The target was a ThuA domain-containing protein from a Dehalococcoidia bacterium, possibly a single domain of the full protein. Its binding site combined an exposed strand with neighboring helices, where hydrophobic side chains lay among charged ones.

Target sequence: MTNSDIKTAVVTGNHEYDVLNFQRLFRELPGIDGYVQSLEDFATDPLGGWKRYDAVVFFNYHQDTPGTVGGELDDAVSVSLSELAASETGVVLLHHAILCYPQWDVWEDLSGIPTRGAAGSAADQTLRIDPTNTDHPITSGLASWDMIDEYYAGVEVDDNNNVLLTTDHPESMKIIGWTRDRPGGRTFCFQSGHDDQTWTNPTFRTVLERGVKWVAGQL

The starting design was a 69-residue minibinder: MEKDRVESVTTIDKDGKRYTIVYLDDASSLPDKVIERLRDLGIDKTDPVVFVRRNEDGDFEIIEVESLS

Computed backbone of the complex, before any changes:
Amino acid sequence: MTNSDIKTAVVTGNHEYDVLNFQRLFRELPGIDGYVQSLEDFATDPLGGWKRYDAVVFFNYHQDTPGTVGGELDDAVSVSLSELAASETGVVLLHHAILCYPQWDVWEDLSGIPTRGAAGSAADQTLRIDPTNTDHPITSGLASWDMIDEYYAGVEVDDNNNVLLTTDHPESMKIIGWTRDRPGGRTFCFQSGHDDQTWTNPTFRTVLERGVKWVAGQL
Amino acid sequence: MEKDRVESVTTIDKDGKRYTIVYLDDASSLPDKVIERLRDLGIDKTDPVVFVRRNEDGDFEIIEVESLS
Repeated sequence: MTNSDIKTAVVTGNHEYDVLNFQRLFRELPGIDGYVQSLEDFATDPLGGWKRYDAVVFFNYHQDTPGTVGGELDDAVSVSLSELAASETGVVLLHHAILCYPQWDVWEDLSGIPTRGAAGSAADQTLRIDPTNTDHPITSGLASWDMIDEYYAGVEVDDNNNVLLTTDHPESMKIIGWTRDRPGGRTFCFQSGHDDQTWTNPTFRTVLERGVKWVAGQL
Repeated sequence: MEKDRVESVTTIDKDGKRYTIVYLDDASSLPDKVIERLRDLGIDKTDPVVFVRRNEDGDFEIIEVESLS
């Protein structure tokens, strides 16, 4: 058996974050070879872009529908993300990436969120996360855990997904982790991951690691 | 309130070799605090590290290419 690391693009942009601790997160995930980069770098990569990766993690917050802004960069983003979404390449939507592109059907299909806008949010909250399906490879054997994170209020995931993680926090959206089967590939959506308070949690790291491996077909 | 002097960190693959590019804010010099954090992460030991900053025209220019040690 060859123990190759999963070559993983990690796409950022249009939202501030702790840049160095986010690099640490992906460099410390076992079996994952992370390439943290901007959406612009990802979409304009002359060496094949998304095709060079076994999986793509989105941690961006872009809002304008690709292809409607105008210009060569906008066209490249529209083409790259549309082709990726139709491909066999696994996709993870991490944290605020579940709310990208609220007017774009491509992202509705990836995320399972028809109305992508939160009624509210709050950081530095203690959330109890409850696995709802411990037979799934991502959540196998996990018990409920607490972590400090940012919740989103009023976000609803559609009925056509496989729920893996929930929270009972009264202000939060209920579903925290879910999978979707696309015609071409796997998608894992994980609302958690606001900052280093979340990124250092061992169970958060386990879920993220397994999520990437699962969408890449290694679990 | 004050930001780190790091605008972004991008990890790229060039011809099968991983490089890490550190995009610095408009600082005129390489900040010691950023160097210490990169060493704590071990990035300088696993990747060649390139430091860049914006010049007067807004383009990125290379400041440092080599090891941080």

All structures and binding outcomes described here were computed, and none came from an experiment.

In the starting model, the binder's first strand ran along the target's, with a backbone hydrogen bond between binder T11 and target V36. Binder V9 rested on target V19 and Q23, while binder R37 and L41 covered target L20. Salt bridges joined binder D13 to target K7 and R52, binder R18 to target D33, and binder D47 to target R27. Each variant was made from the running best, initially this design, and compared with it.

With D47Q, the modelled complex seemed more loosely bound. The binder's loop aspartate had paired with target R27, and the glutamine variant could not be placed reliably on the target. Glutamine can form hydrogen bonds but has no charge, so the loss of that attraction was a plausible cause. The replacement was dropped.

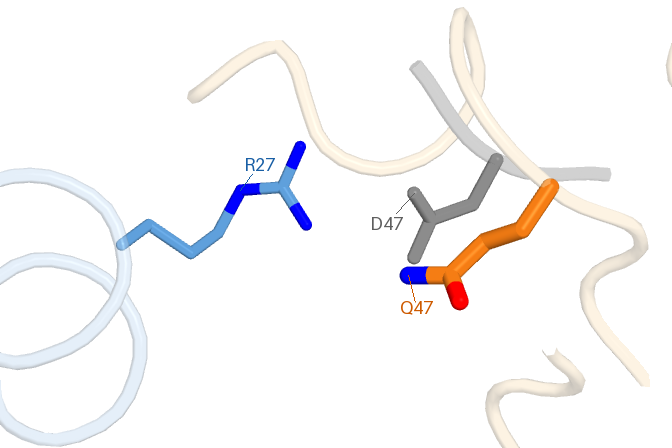
D47Q is shown beside target R27, with the old side chain gray, the new one orange and target residues blue. Here and below, any dashes link polar atoms that lie close in one sampled model; a bond that most other predictions lack is treated as absent in the text.

For K3Y, the prediction was essentially no effect on binding. Neither lysine nor tyrosine at this binder loop position kept up a contact with the target. Binder V6 gained packing against target V19, but without evident benefit, and the starting design remained the running best.

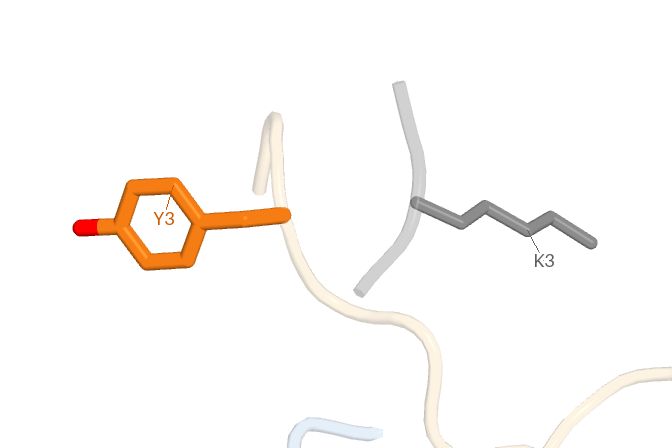
K3Y is shown with the old binder laid onto the new pose and no target residue near enough to draw.

The complex formed with the binder bearing D40Q was predicted to be looser than with the running best. D40, in the binder's first helix, had no lasting target contact, yet its replacement left the binding geometry uncertain. Direct contacts did not explain the loss, and D40 stayed.

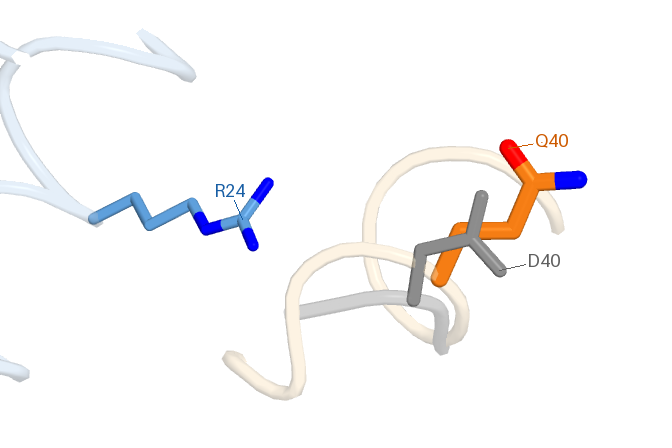
D40Q is shown with target R24.

After V9H, the binder was expected to hold the target about as tightly as before. Valine in the first strand had packed against target V19 and Q23, whereas histidine lay against target Q37, with the binder in a different pose. A similar outcome thus concealed a different arrangement. The replacement was not kept.

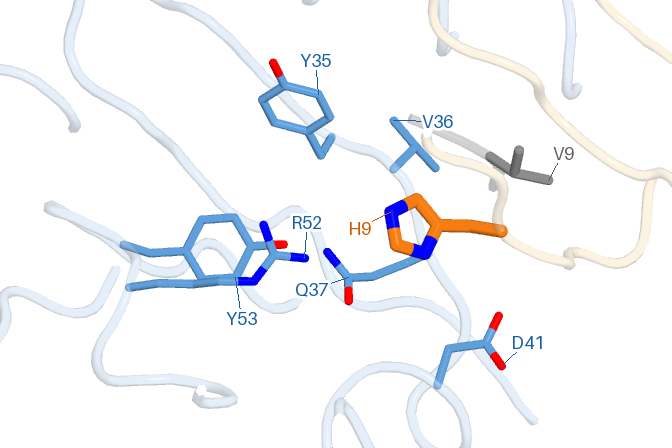
V9H is shown near target Y35, V36, Q37 and D41, with the old binder laid onto the new pose.

Predicted engagement of the target by the I12L/R18N/D40N variant waned. Binder I12 had only grazed target Y35, and D40 had no steady partner, but R18, on the second strand, had paired with target D33 and packed against Y35. No dependable pose emerged. Losing the arginine's interactions was a reasonable suspect, although the replacements could not be judged separately. All were discarded.

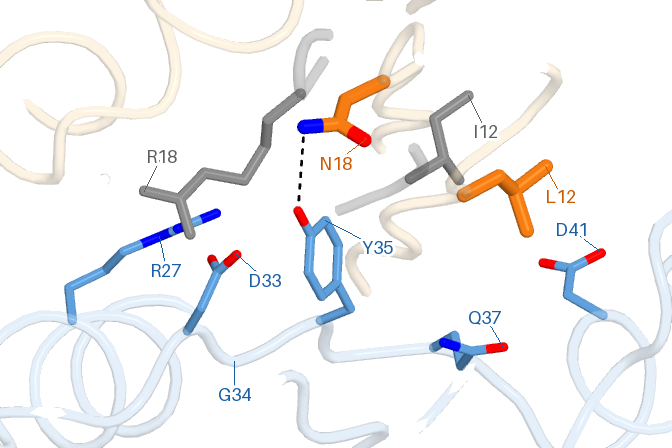
R18N and I12L are shown with target residues including R27, D33, Y35 and Q37.

I43L was flagged for a large predicted gain in affinity. Isoleucine in this binder loop had packed only against target R27, while leucine reached L20, Q23, R24 and R27 along the target helix. The two side chains are the same size, but leucine branches farther from the backbone, which probably fitted this surface better. Nearby, binder T20 switched its hydrogen bond from target R27 to Q23, and binder V6 settled against target V19. This variant became the running best.

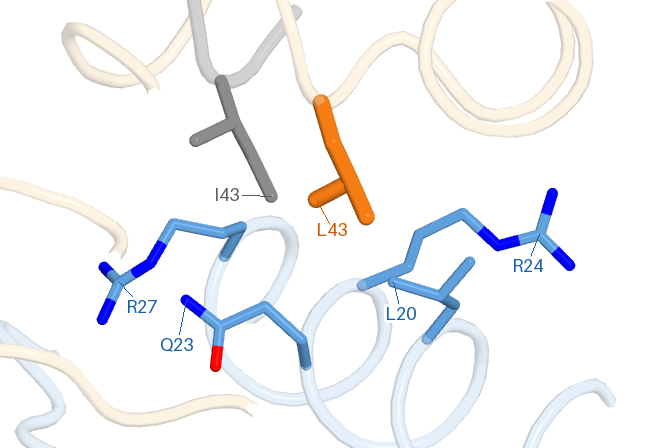
I43L is shown with target L20, Q23, R24 and R27.

With V9L, the computed complex seemed far more loosely bound. Leucine met the same target residues as valine, V19 and Q23. Elsewhere, binder T10 gained a hydrogen bond to target D41, but binder R18 lost its packing against target R27, and binder T20 its bond to Q23. The longer side chain may have disturbed how the strands sat, and valine was retained.

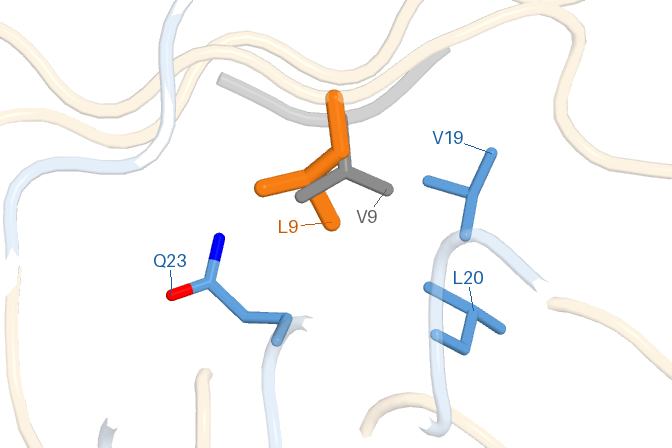
V9L is shown with target V19, L20 and Q23.

For V6I, the prediction was reduced binding. This binder loop residue exchanged its contact with target V19 for one with L20. The extra carbon therefore moved the packing without extending it, perhaps to a less suitable spot. The running best kept V6.

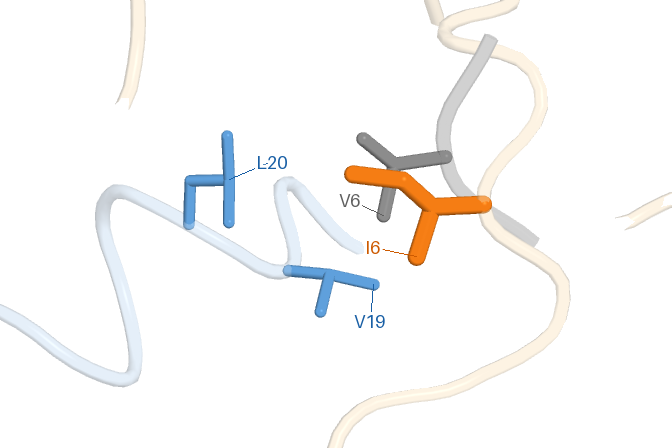
V6I is shown with target V19 and L20.

The complex with the binder bearing R18M/R37Y was predicted to be much looser. In the running best, binder R18 paired with target D33, while binder R37, on the first helix, paired with target D18 and lay against L20. The variant found no convincing placement. Methionine and tyrosine offer packing surface but cannot form salt bridges, so either lost charge could have mattered. Neither replacement was kept.

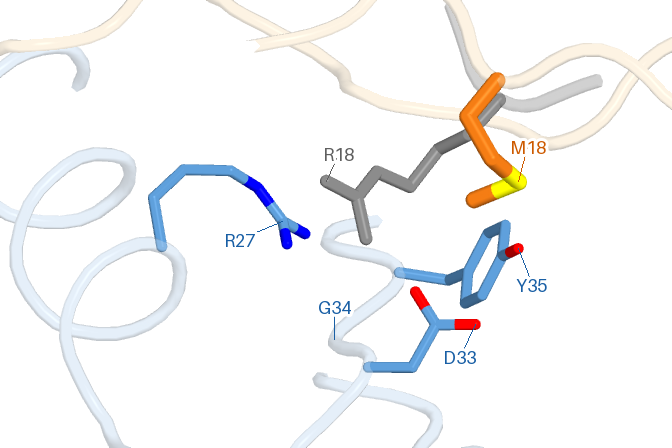
R18M is shown near target R27, D33, G34 and Y35, with the variant laid onto the earlier design's pose.

After R18K, the binder was expected to hold the target far more loosely. Lysine preserved the salt bridge to target D33 and the contact with Y35, but it no longer packed against target R27, although it remained near that positive charge. Binder T20 also moved its hydrogen bond from target Q23 back to R27. Charge alone thus seemed insufficient, possibly because arginine's flat guanidinium group packs in a way that lysine's amine cannot. R18 stayed.

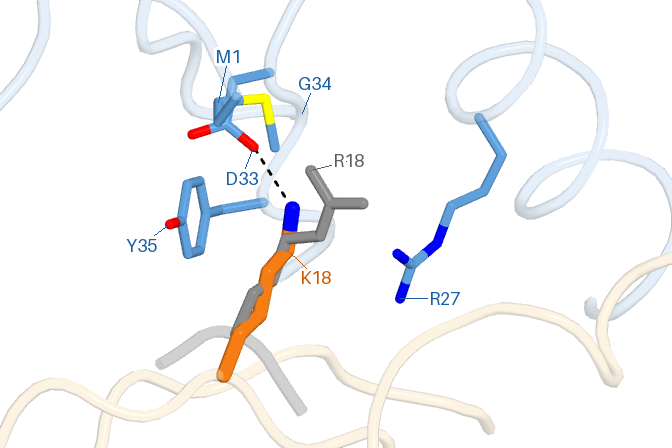
R18K is shown with target residues including R27, D33 and Y35.

Modelled engagement of the target by the S8G/Y23K/I63V variant intensified. None of the original residues had made a steady target contact. Now binder K23, on the second strand, formed a salt bridge with target D41, G8 lightly brushed target V19, and V63, on the fourth strand, still had no partner. Binder T10 gained contacts with target Q37 and D41, and T11 with the backbone of target V36, while binder V9 and T11 lost contacts with target Q23. The new charge pair was an appealing explanation, though this variant alone could not establish it. All three replacements joined I43L in the running best.

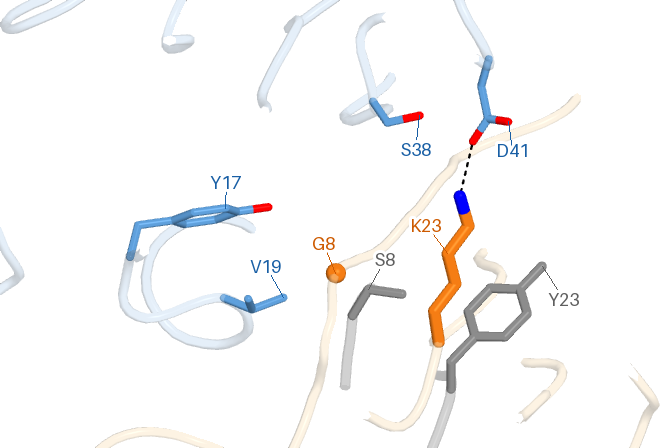
Y23K and S8G are shown with target Y17, V19, S38 and D41.

V34G/L38D/L41R was flagged for a large predicted loss of affinity. On the binder's first helix, V34 and L38 had skimmed target L20, and L41 had packed against L20 and R24. None of the new residues maintained a contact, and the binder shifted. Together, the replacements probably spoiled a hydrophobic face, since glycine removes packing surface and can destabilize a helix, while charged groups are poor partners for leucine. The variant was set aside.

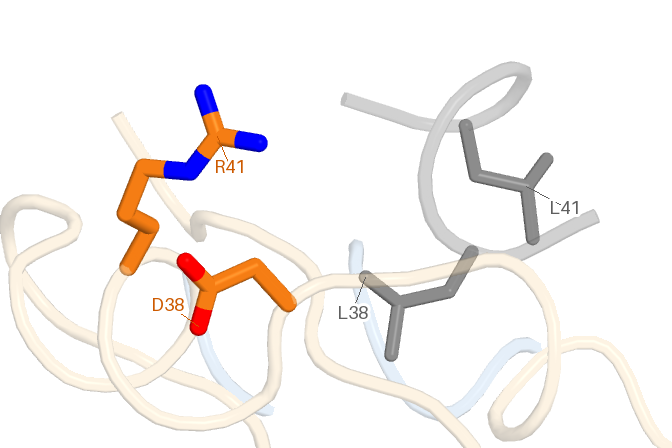
L41R and L38D are shown with the old binder laid onto the new pose and no target residue within drawing range.

With K45N, the modelled complex seemed more loosely bound. Neither side chain at this binder loop position engaged the target consistently. Target L20 gained a contact with binder L38 but lost one with L43, and binder D13 lost a hydrogen bond to target Y35. Any effect was presumably indirect, and K45 was retained.

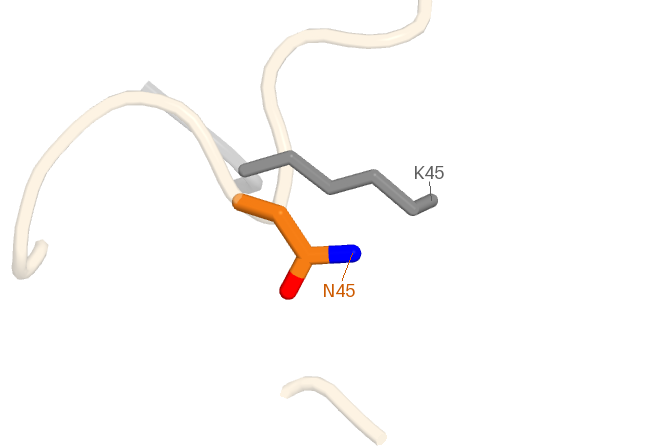
K45N is shown with no target residue close enough to draw.

For G8S/I12F, the prediction was sharply reduced binding. These first-strand positions made only glancing contacts before and after, position 8 with target V19 and position 12 with target Y35. Binder D13 traded its hydrogen bond to Y35 for a backbone bond to target R52, and binder T20 lost its bond to target Q23. Such modest changes did not readily explain so large a loss or reveal which replacement caused it. The pair was dropped.

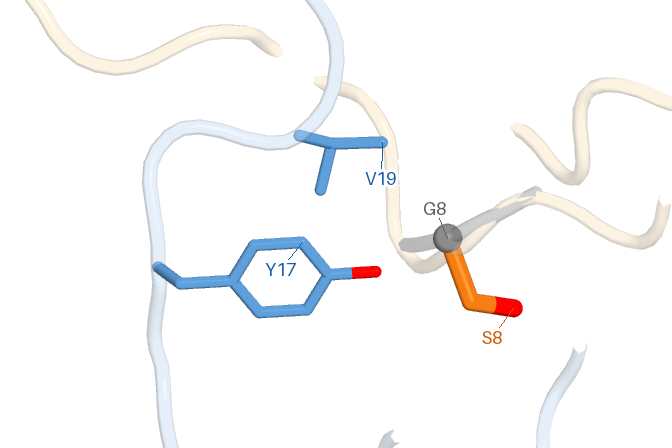
G8S is shown with target Y17 and V19.

The complex with the binder bearing D47E was predicted to be far looser than with the running best. Glutamate kept the loop's salt bridge to target R27, but the surrounding network changed. Binder T11 and T20 gained hydrogen bonds to R27, while T11 lost one to the backbone of target V36, and binder D13 lost polar links to target Y35 and R52. Taken with D47Q, this suggested that both the charge and the short reach of aspartate mattered. D47 stayed.

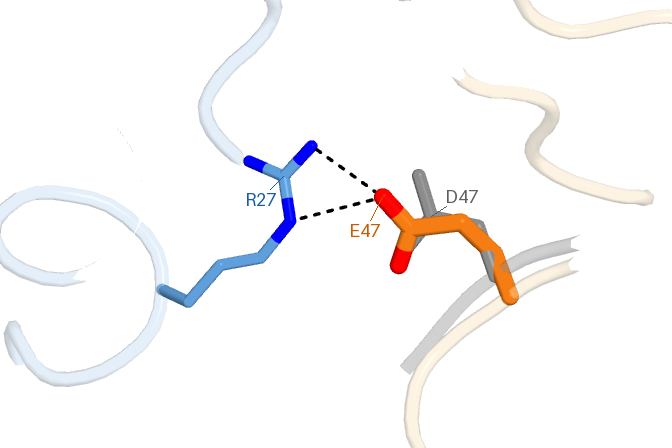
D47E is shown with target R27.

After K23Y, the binder was expected to hold the target much more loosely. Restoring the original tyrosine reduced the salt bridge with target D41 to a faint touch. Because G8 and V63 remained, this reversal isolated position 23 and supported the inference that lysine had contributed to the earlier gain by complementing the target's acid. K23 was kept.

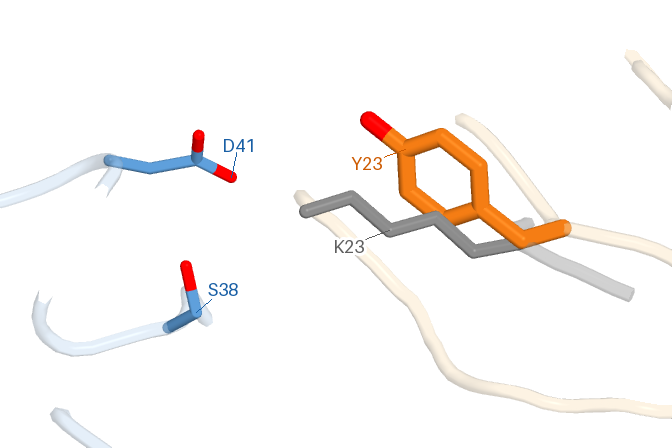
K23Y is shown with target S38 and D41.

Predicted engagement of the target by the K3M/R18D/T20R variant waned sharply. Binder K3 had no regular partner, but on the second strand R18 had paired with target D33 and T20 had bonded to target Q23. The variant's pose was unresolved. An acid near target D33 and an added arginine near target R27 could both have been repelled, though their effects were not separated. The running best was unchanged.

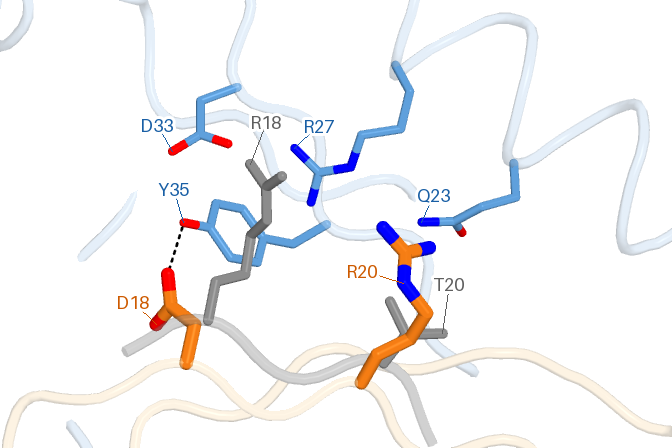
R18D and T20R are shown with target Q23, R27, D33 and Y35.

I12F/V22I was flagged for a predicted gain in affinity. On the first strand, phenylalanine extended a light contact with target Y35 to L47 and R52. On the second, isoleucine just reached target L20, where valine had made no steady contact. New hydrogen bonds, each involving backbone, linked binder T10, D13 and R18 to target S38, R52 and G34, respectively, although some contacts disappeared, including that of binder L43 with target L20. I12F had fared poorly alongside G8S, so the accompanying replacement appeared to matter, and neither F12 nor I22 could take sole credit. Both were carried forward.

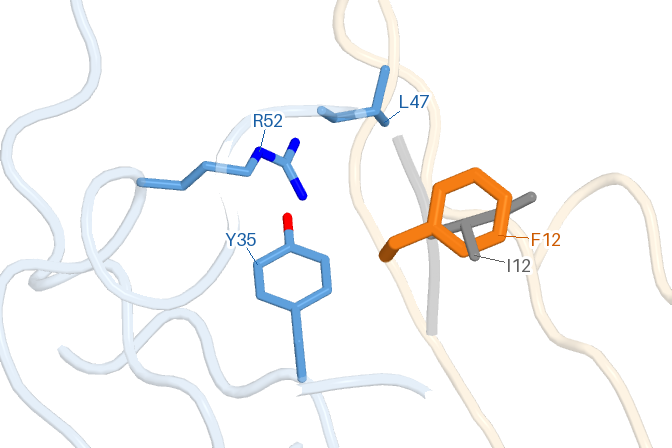
I12F is shown with target Y35, L47 and R52.

This last variant was the best design overall. It carried S8G/I12F/V22I/Y23K/I43L/I63V and was predicted to bind far better than the starting design.

Final sequence: MEKDRVEGVTTFDKDGKRYTIIKLDDASSLPDKVIERLRDLGLDKTDPVVFVRRNEDGDFEIVEVESLS

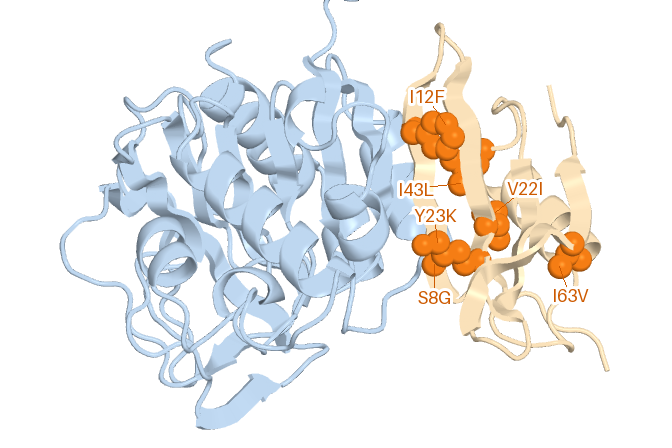
The whole final complex is shown with the target pale blue, the binder pale orange and the side chains that differ from the start as orange spheres.

The predictions favored a binder that paired a strand with the target's and covered the adjacent helix with well-fitted hydrophobic side chains. Binder T10 and T11 supplied hydrogen bonds along target V36 to D41, and compact valines at binder positions 6 and 9 sat against target V19. Binder L38 and L41 covered target L20, while L43, the one replacement that gave a large predicted gain by itself, lay across target Q23, R24 and R27. Around this core, the models favored complementary charges: binder D13 for target K7, binder R18 for target D33, binder K23 for target D41, and binder R37 for target D18. Aspartate was also preferred at binder position 47, although its bridge to target R27 was not among the final model's main contacts. Binder G8, F12, I22 and V63 were supported only in combination with other replacements.

The predictions argued against enlarging the valines at binder positions 6 and 9, neutralizing or reversing the paired charges, and placing glycine and charged residues together on the helix's hydrophobic face. They also disfavored the seemingly conservative R18K and D47E, as well as D40Q and K45N, where no steady contact was at stake. In these models, the target needed side chains of suitable length and shape as well as suitable charge.